Interface edits in a nanobody against a Bacillota ribonuclease P protein

A loop lysine, its backbone approached by both CDR1 and CDR3 of the starting nanobody, marked the site on the ribonuclease P protein component from Bacillota. All structures and binding outcomes here came from prediction, not measurement.

Target sequence: MKFSVSMKKNHEFRRLYAKGKSAATPSLVVYFRQTNRDYNKLGVTVSTKVGNAVKRNLVRRRLREIYRLNEERIPKGIDMVVVARQKSPYVSYAELEKAYLYACSRLQILSDLPKSGDNG

Starting nanobody: QGQLVESGGGLVQPGGSLRLSCADAGDGLSSIQTAWYRQAPGKERELVARIYLGNYPFYADFVKGRFTISRDNAKSTLYLQMNSLKPEDTAMYYCARRARGSGLERYWGQGTRVTVSA

The predicted pose of the binder on its target:
Amino acid sequence: MKFSVSMKKNHEFRRLYAKGKSAATPSLVVYFRQTNRDYNKLGVTVSTKVGNAVKRNLVRRRLREIYRLNEERIPKGIDMVVVARQKSPYVSYAELEKAYLYACSRLQILSDLPKSGDNG
Amino acid sequence: QGQLVESGGGLVQPGGSLRLSCADAGDGLSSIQTAWYRQAPGKERELVARIYLGNYPFYADFVKGRFTISRDNAKSTLYLQMNSLKPEDTAMYYCARRARGSGLERYWGQGTRVTVSA
Repeated sequence: MKFSVSMKKNHEFRRLYAKGKSAATPSLVVYFRQTNRDYNKLGVTVSTKVGNAVKRNLVRRRLREIYRLNEERIPKGIDMVVVARQKSPYVSYAELEKAYLYACSRLQILSDLPKSGDNG
Repeated sequence: QGQLVESGGGLVQPGGSLRLSCADAGDGLSSIQTAWYRQAPGKERELVARIYLGNYPFYADFVKGRFTISRDNAKSTLYLQMNSLKPEDTAMYYCARRARGSGLERYWGQGTRVTVSA
């Protein structure tokens, strides 16, 4: 990741759930808020209701990869949490990516910048 | 790479107002994230405000509602409306935009000087 680190503290997740802006899709929910930092924190929440440990780890890995490949298209200085919903292990990677990008677009935090940009 | 050109600085009395402008002469300010920074003599450059595609303005705590960042995307111009100016606001003011690619570099203008004194 270029300007993002993992969110670790439970109170940071709870703050986003309580105070953040959000957009929901059938397979995931995106929360975000502005911070005074110049880097991002990313949390990925996959509850036990999503499935067994194998399914949860797959969904977590996919969501972190989707974030990583689209990182430059979102603001610097935010906290974000992506919450997987029960459908998430049963949709394709492409459908999950589309849901993530749609949620970010709904929140007006997605740019048209290509995933892998040159200096320009 | 475009150049960023700041203007609108000057000498004002405490309580006065200035409007700073930043034009991106080479690439336009269609960059996804732009900001104002300032640097007083002997101090490190510090964030004043930032804005994402004209949305979600964010302000440093010292601003306390006195400044407003905005962006006119059609004119590729970033603004900082500065009201209720204090002597502590005396500094060189720079606009910046986020570099594409690695994401941490910022492109800087030459700056415009703001002096607040009686």

Residues were numbered sequentially along each chain, not by an antibody scheme. Each mutant was made from and compared with the parent, the best design up to that point.

In Y56N+G101Y+G103A, the replaced binder Tyr56 had lain against target Lys21, Phe32, Gln108 and Ile109, while the glycine backbones had hydrogen-bonded to target Glu72 and Lys76. Predicted engagement faded sharply. The mutant could not be placed reliably, and no single edit could be blamed.

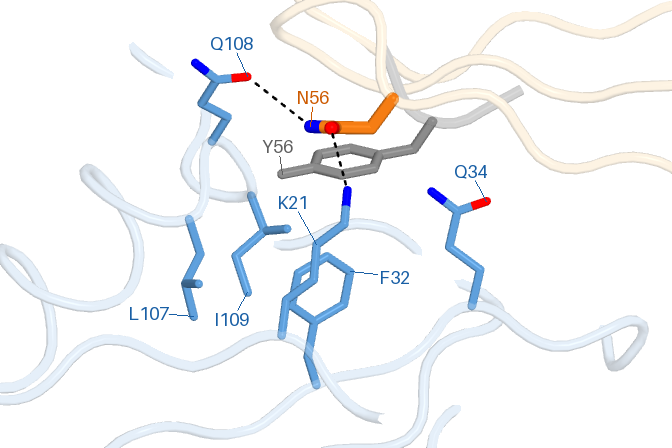
Y56N, with the old side chain gray, the new one orange, and target residues including Lys21, Phe32 and Gln34 blue. Dashes in these pictures mark polar contacts in a single prediction; the text counts only contacts that most of the models share.

Q33T shortened a CDR1 glutamine that touched target Pro75 and hydrogen-bonded to the Lys76 backbone. The change seemed to hurt modelled binding badly. No dependable pose emerged; threonine may have been too short to reach that backbone.

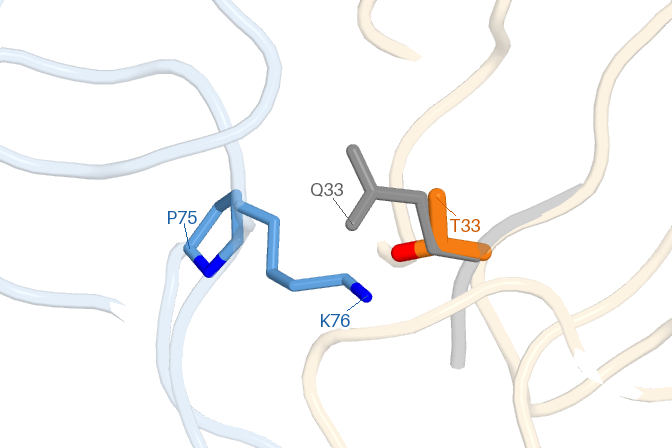
Q33T overlaid on the parent's pose, beside target Pro75 and Lys76.

G103A alone altered the CDR3 glycine whose backbone bonded to target Lys76. With it included, the binder was expected to fall far below the parent. Its placement was uncertain, perhaps because the loop needed glycine's small size or backbone freedom.

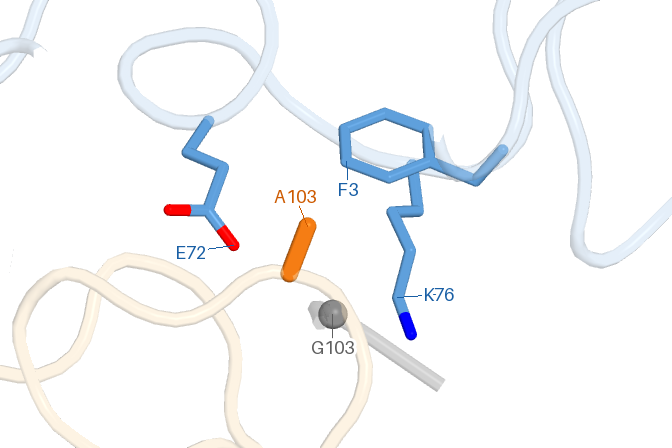
G103A overlaid on the parent's pose, beside target Phe3, Glu72 and Lys76.

G101Y alone replaced the glycine whose backbone bonded to target Glu72. The computed interaction was greatly weakened. No reliable complex formed, suggesting that this parent could not accommodate the ring.

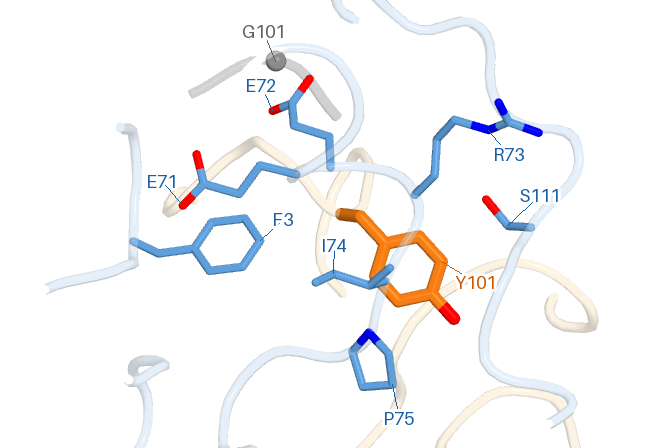
G101Y overlaid on the parent's pose, near target Glu72, Arg73 and Ser111.

Y52L+Y56N+G101Y joined two earlier edits with one at binder Tyr52, which had touched target Ile74, Pro75 and Ile109 and bonded to the Arg73 and Ile109 backbones. Compared with the parent, the mutant showed a large gain in predicted affinity, and it became the new parent.

The binder had shifted. Its Leu52 rested on target Phe32, Gln34 and Pro75, its Asn56 hydrogen-bonded to target Lys21 and Gln34, and its Tyr101 lay along target Asp112, Leu113 and Pro114. Binder Ile32 also gained nonpolar contact with target Pro75, Ile109 and Leu110. The smaller CDR2 side chains plausibly permitted a pose with room for Tyr101, although the edits' shares could not be separated.

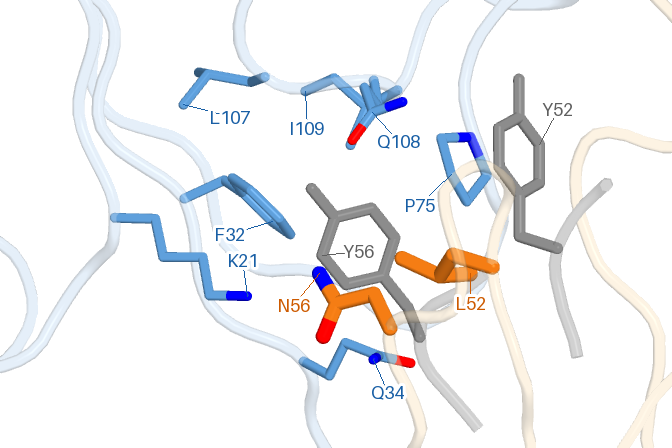
Y52L and Y56N among target residues including Lys21, Phe32, Gln34 and Pro75.

Y101F removed the hydroxyl from the ring lying on target Asp112, Leu113 and Pro114. For predicted binding, this was strongly detrimental. The ring kept Leu113 and Pro114 but left Asp112, and binder Ile32 lost target Ile109 and Leu110. The polar tip may have helped seat the ring on this partly charged stretch.

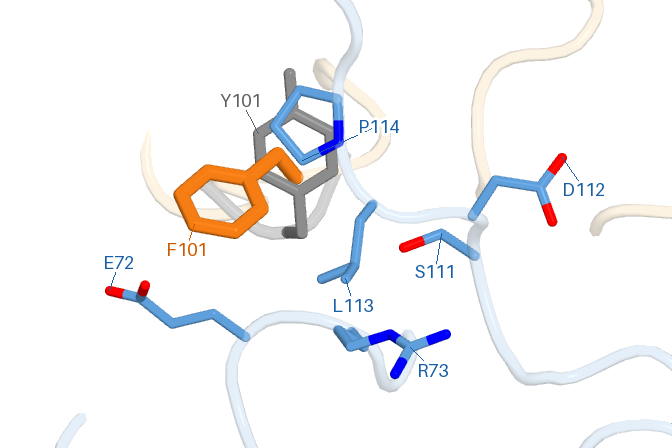
Y101F near target Asp112, Leu113 and Pro114.

I32L+F58L+Y101I altered all three CDRs. Binder Ile32 had touched target Pro75 and Ile109 through Ser111, Phe58 had covered target Gln34 through Asn36, and Tyr101 target Asp112 through Pro114. Modelled engagement fell steeply, leaving no trustworthy pose. Losing the broad aromatic faces was one possible cause, and the altered branching at position 32 another.

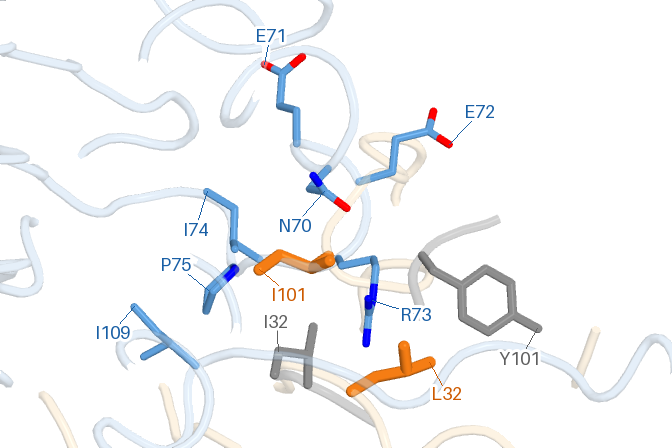
I32L and Y101I overlaid on the parent's pose, near target Glu72, Pro75 and Ile109.

N56S shortened the side chain bonded to target Lys21 and Gln34. The change seemed to hurt predicted binding. Only the backbone bond to Gln34 survived at this position, so serine probably lacked the necessary reach.

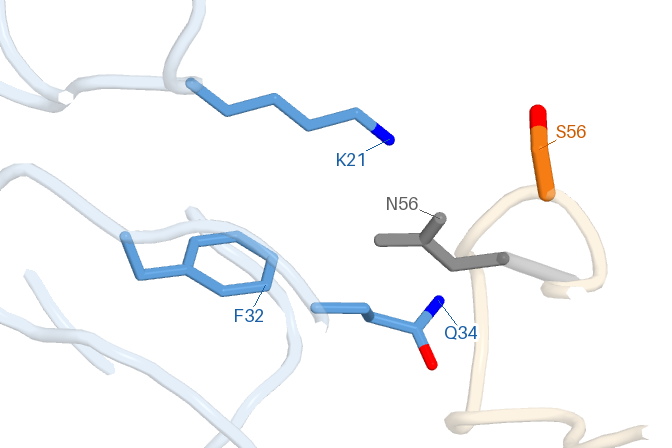
N56S beside target Lys21, Phe32 and Gln34.

N56Q instead lengthened the same side chain while keeping its amide. Carrying it, the binder was expected to underperform the parent by a wide margin. Glutamine bonded to target Lys21 and the Leu107 backbone but lost the side-chain bond to Gln34, and binder Arg50 also lost its bond to Gln34. Together with serine, this suggested that asparagine's length suited target Gln34.

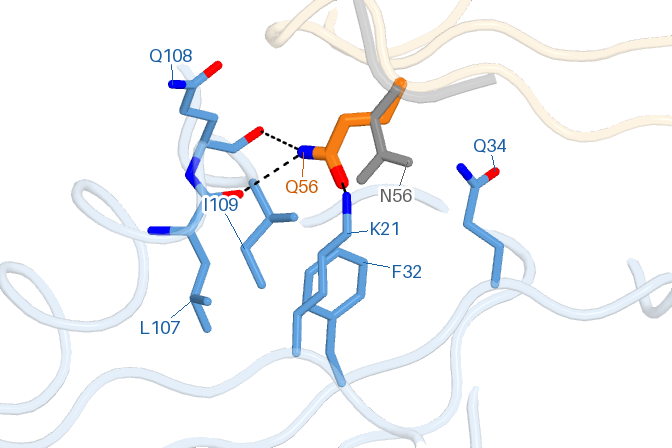
N56Q near target Lys21, Gln34 and Leu107.

S30G changed a CDR1 serine with no persistent target contact. The modelled interaction was much weakened. Glycine made no lasting contact either, but binder Ile32 lost target Ile109 and Leu110, and binder Glu105 lost a salt bridge to target Lys76. Added flexibility may have unsettled CDR1.

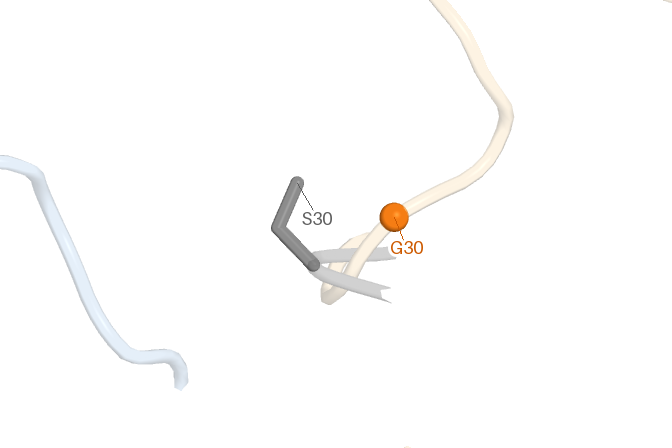
S30G, with no target residue near enough to draw.

S102R replaced a CDR3 serine that only grazed target Glu72. Relative to the parent, predicted affinity rose, and the edit was carried forward. The arginine lay against target Glu72 and Arg73, despite the latter's like charge. Binder Gly103 gained a backbone-to-backbone bond with target Glu72, binder Leu104 reached target Lys2, and binder Leu53 met target Gln108. The long side chain probably helped settle CDR3, with the nearby glutamate perhaps offsetting repulsion.

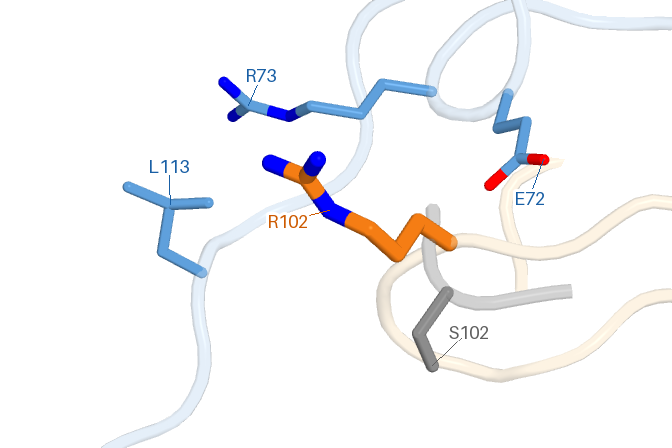
S102R beside target Glu72, Arg73 and Leu113.

A99I enlarged a CDR3 residue that made no regular contact with the target. As far as computed binding went, it was detrimental. Isoleucine found no partner, while binder Tyr101 lost its hold on target Ser111 and Asp112, and binder Arg102 left target Glu72. The branched bulk may have distorted the loop.

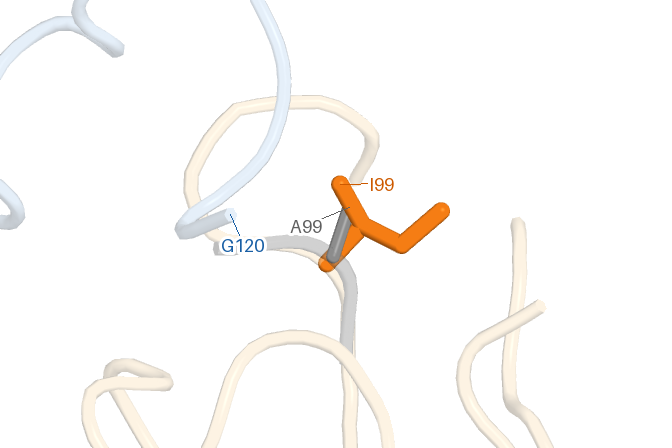
A99I with target Gly120.

P57I replaced a CDR2 proline that brushed target Gln34. Engagement was predicted to fade. Isoleucine touched Gln34 just as lightly, and binder Leu52 lost target Phe32, suggesting that proline's rigidity had helped position its neighbours.

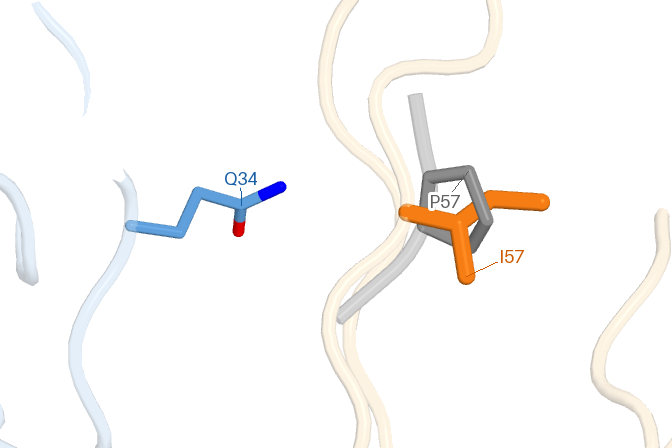
P57I beside target Gln34.

In L53V+G103A+L104G, the original Leu53 had touched target Gln108, Gly103 had bonded to the target Glu72 backbone, and Leu104 had rested on target Lys2, Phe3 and Glu72. The combination seemed to hurt modelled binding severely. The pose moved: Val53 had no lasting contact, Ala103 touched Glu72 without the bond, and Gly104 kept only a backbone bond to target Lys76. Any of these losses could have contributed.

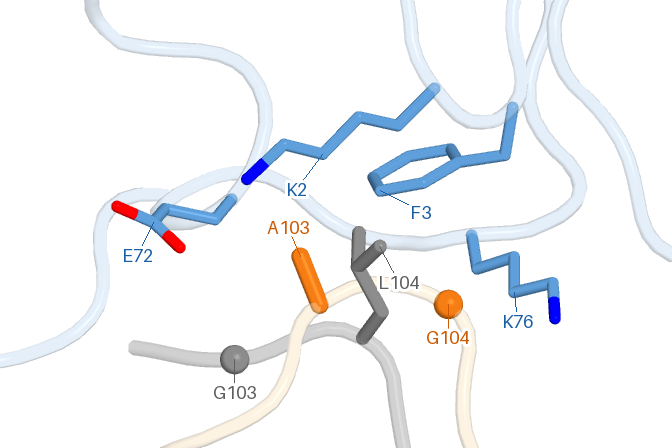
L104G and G103A beside target Lys2, Phe3, Glu72 and Lys76.

L53V alone shortened the leucine on target Gln108. With this edit, the binder was expected to trail the parent. Valine touched target Ser111 instead, and binder Ile32 lost target Pro75, Ile109 and Leu110, as in the preceding mutant. New hydrogen bonds elsewhere in CDR2 apparently did not make up for that packing.

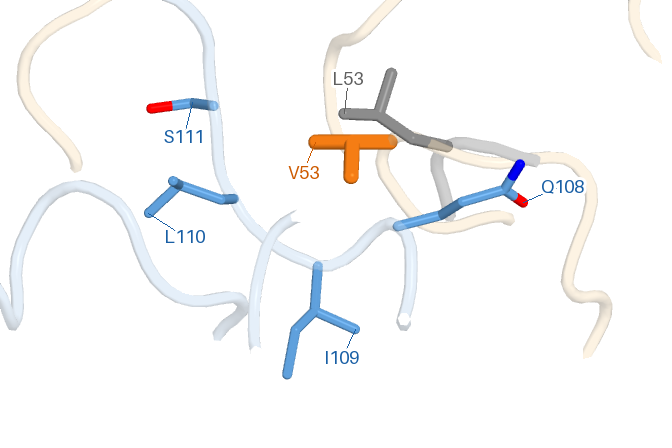
L53V beside target Gln108 through Ser111.

G28L+Q33T+L104G replaced a glycine without stable contacts, the glutamine on target Pro75 and Lys76, and the leucine on target Lys2, Phe3 and Glu72. The predicted interaction was greatly weakened. Leu28 added no steady contact, and Thr33 and Gly104 merely skimmed target Lys76. The shortened side chains were the likelier causes, though neither was isolated in this parent.

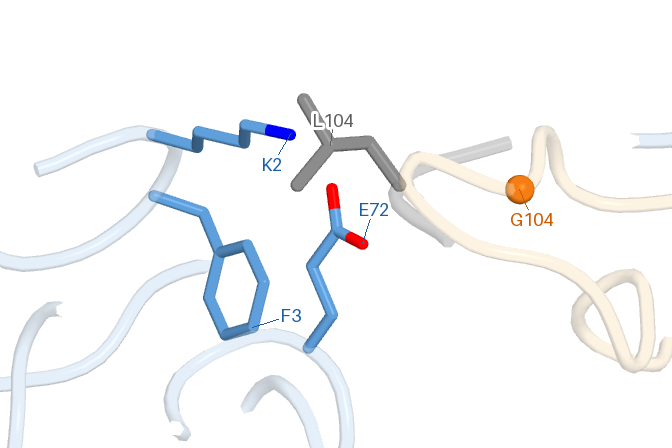
L104G beside target Lys2, Phe3 and Glu72.

The best design overall was Y52L+Y56N+G101Y+S102R, which was predicted to bind far better than the start, with a confidently modelled interface.

Final nanobody: QGQLVESGGGLVQPGGSLRLSCADAGDGLSSIQTAWYRQAPGKERELVARILLGNNPFYADFVKGRFTISRDNAKSTLYLQMNSLKPEDTAMYYCARRARYRGLERYWGQGTRVTVSA

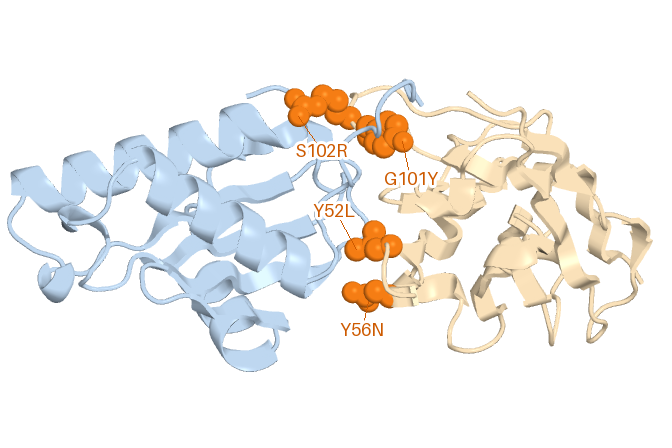
The final complex, with the target pale blue, the binder pale orange, and side chains that differ from the start as orange spheres.

The predictions favored a binder that combined hydrogen bonds to the target's backbone with close packing around them. Long polar side chains supplied such bonds: binder Gln33 to target Lys76, Arg50 to target Thr35 and Arg37, and Arg98 to target Glu72 and Ile74. Around target Gln34, the favored binder set was an aliphatic Leu52, the short amide of Asn56 and an aromatic Phe58, while binder Ile32 and Leu53 covered target Gln108 through Ser111. In CDR3, the models preferred tyrosine at 101 against target Asp112 through Pro114, arginine at 102 and glycine at 103 beside target Glu72, and leucine at 104 on target Lys2 and Phe3. Positions 32, 52, 58 and 104 were edited only in combinations, so their preferences were less certain.

The predictions disfavored shortening binder Gln33 or Leu53, changing the length of Asn56, removing the Tyr101 hydroxyl or enlarging Gly103. They also penalized the edits tried at binder Ser30, Pro57 and Ala99, which probably shaped the loops while scarcely meeting the target. Tyr101 was favored only alongside the smaller CDR2 residues, so its value appeared to depend on the pose.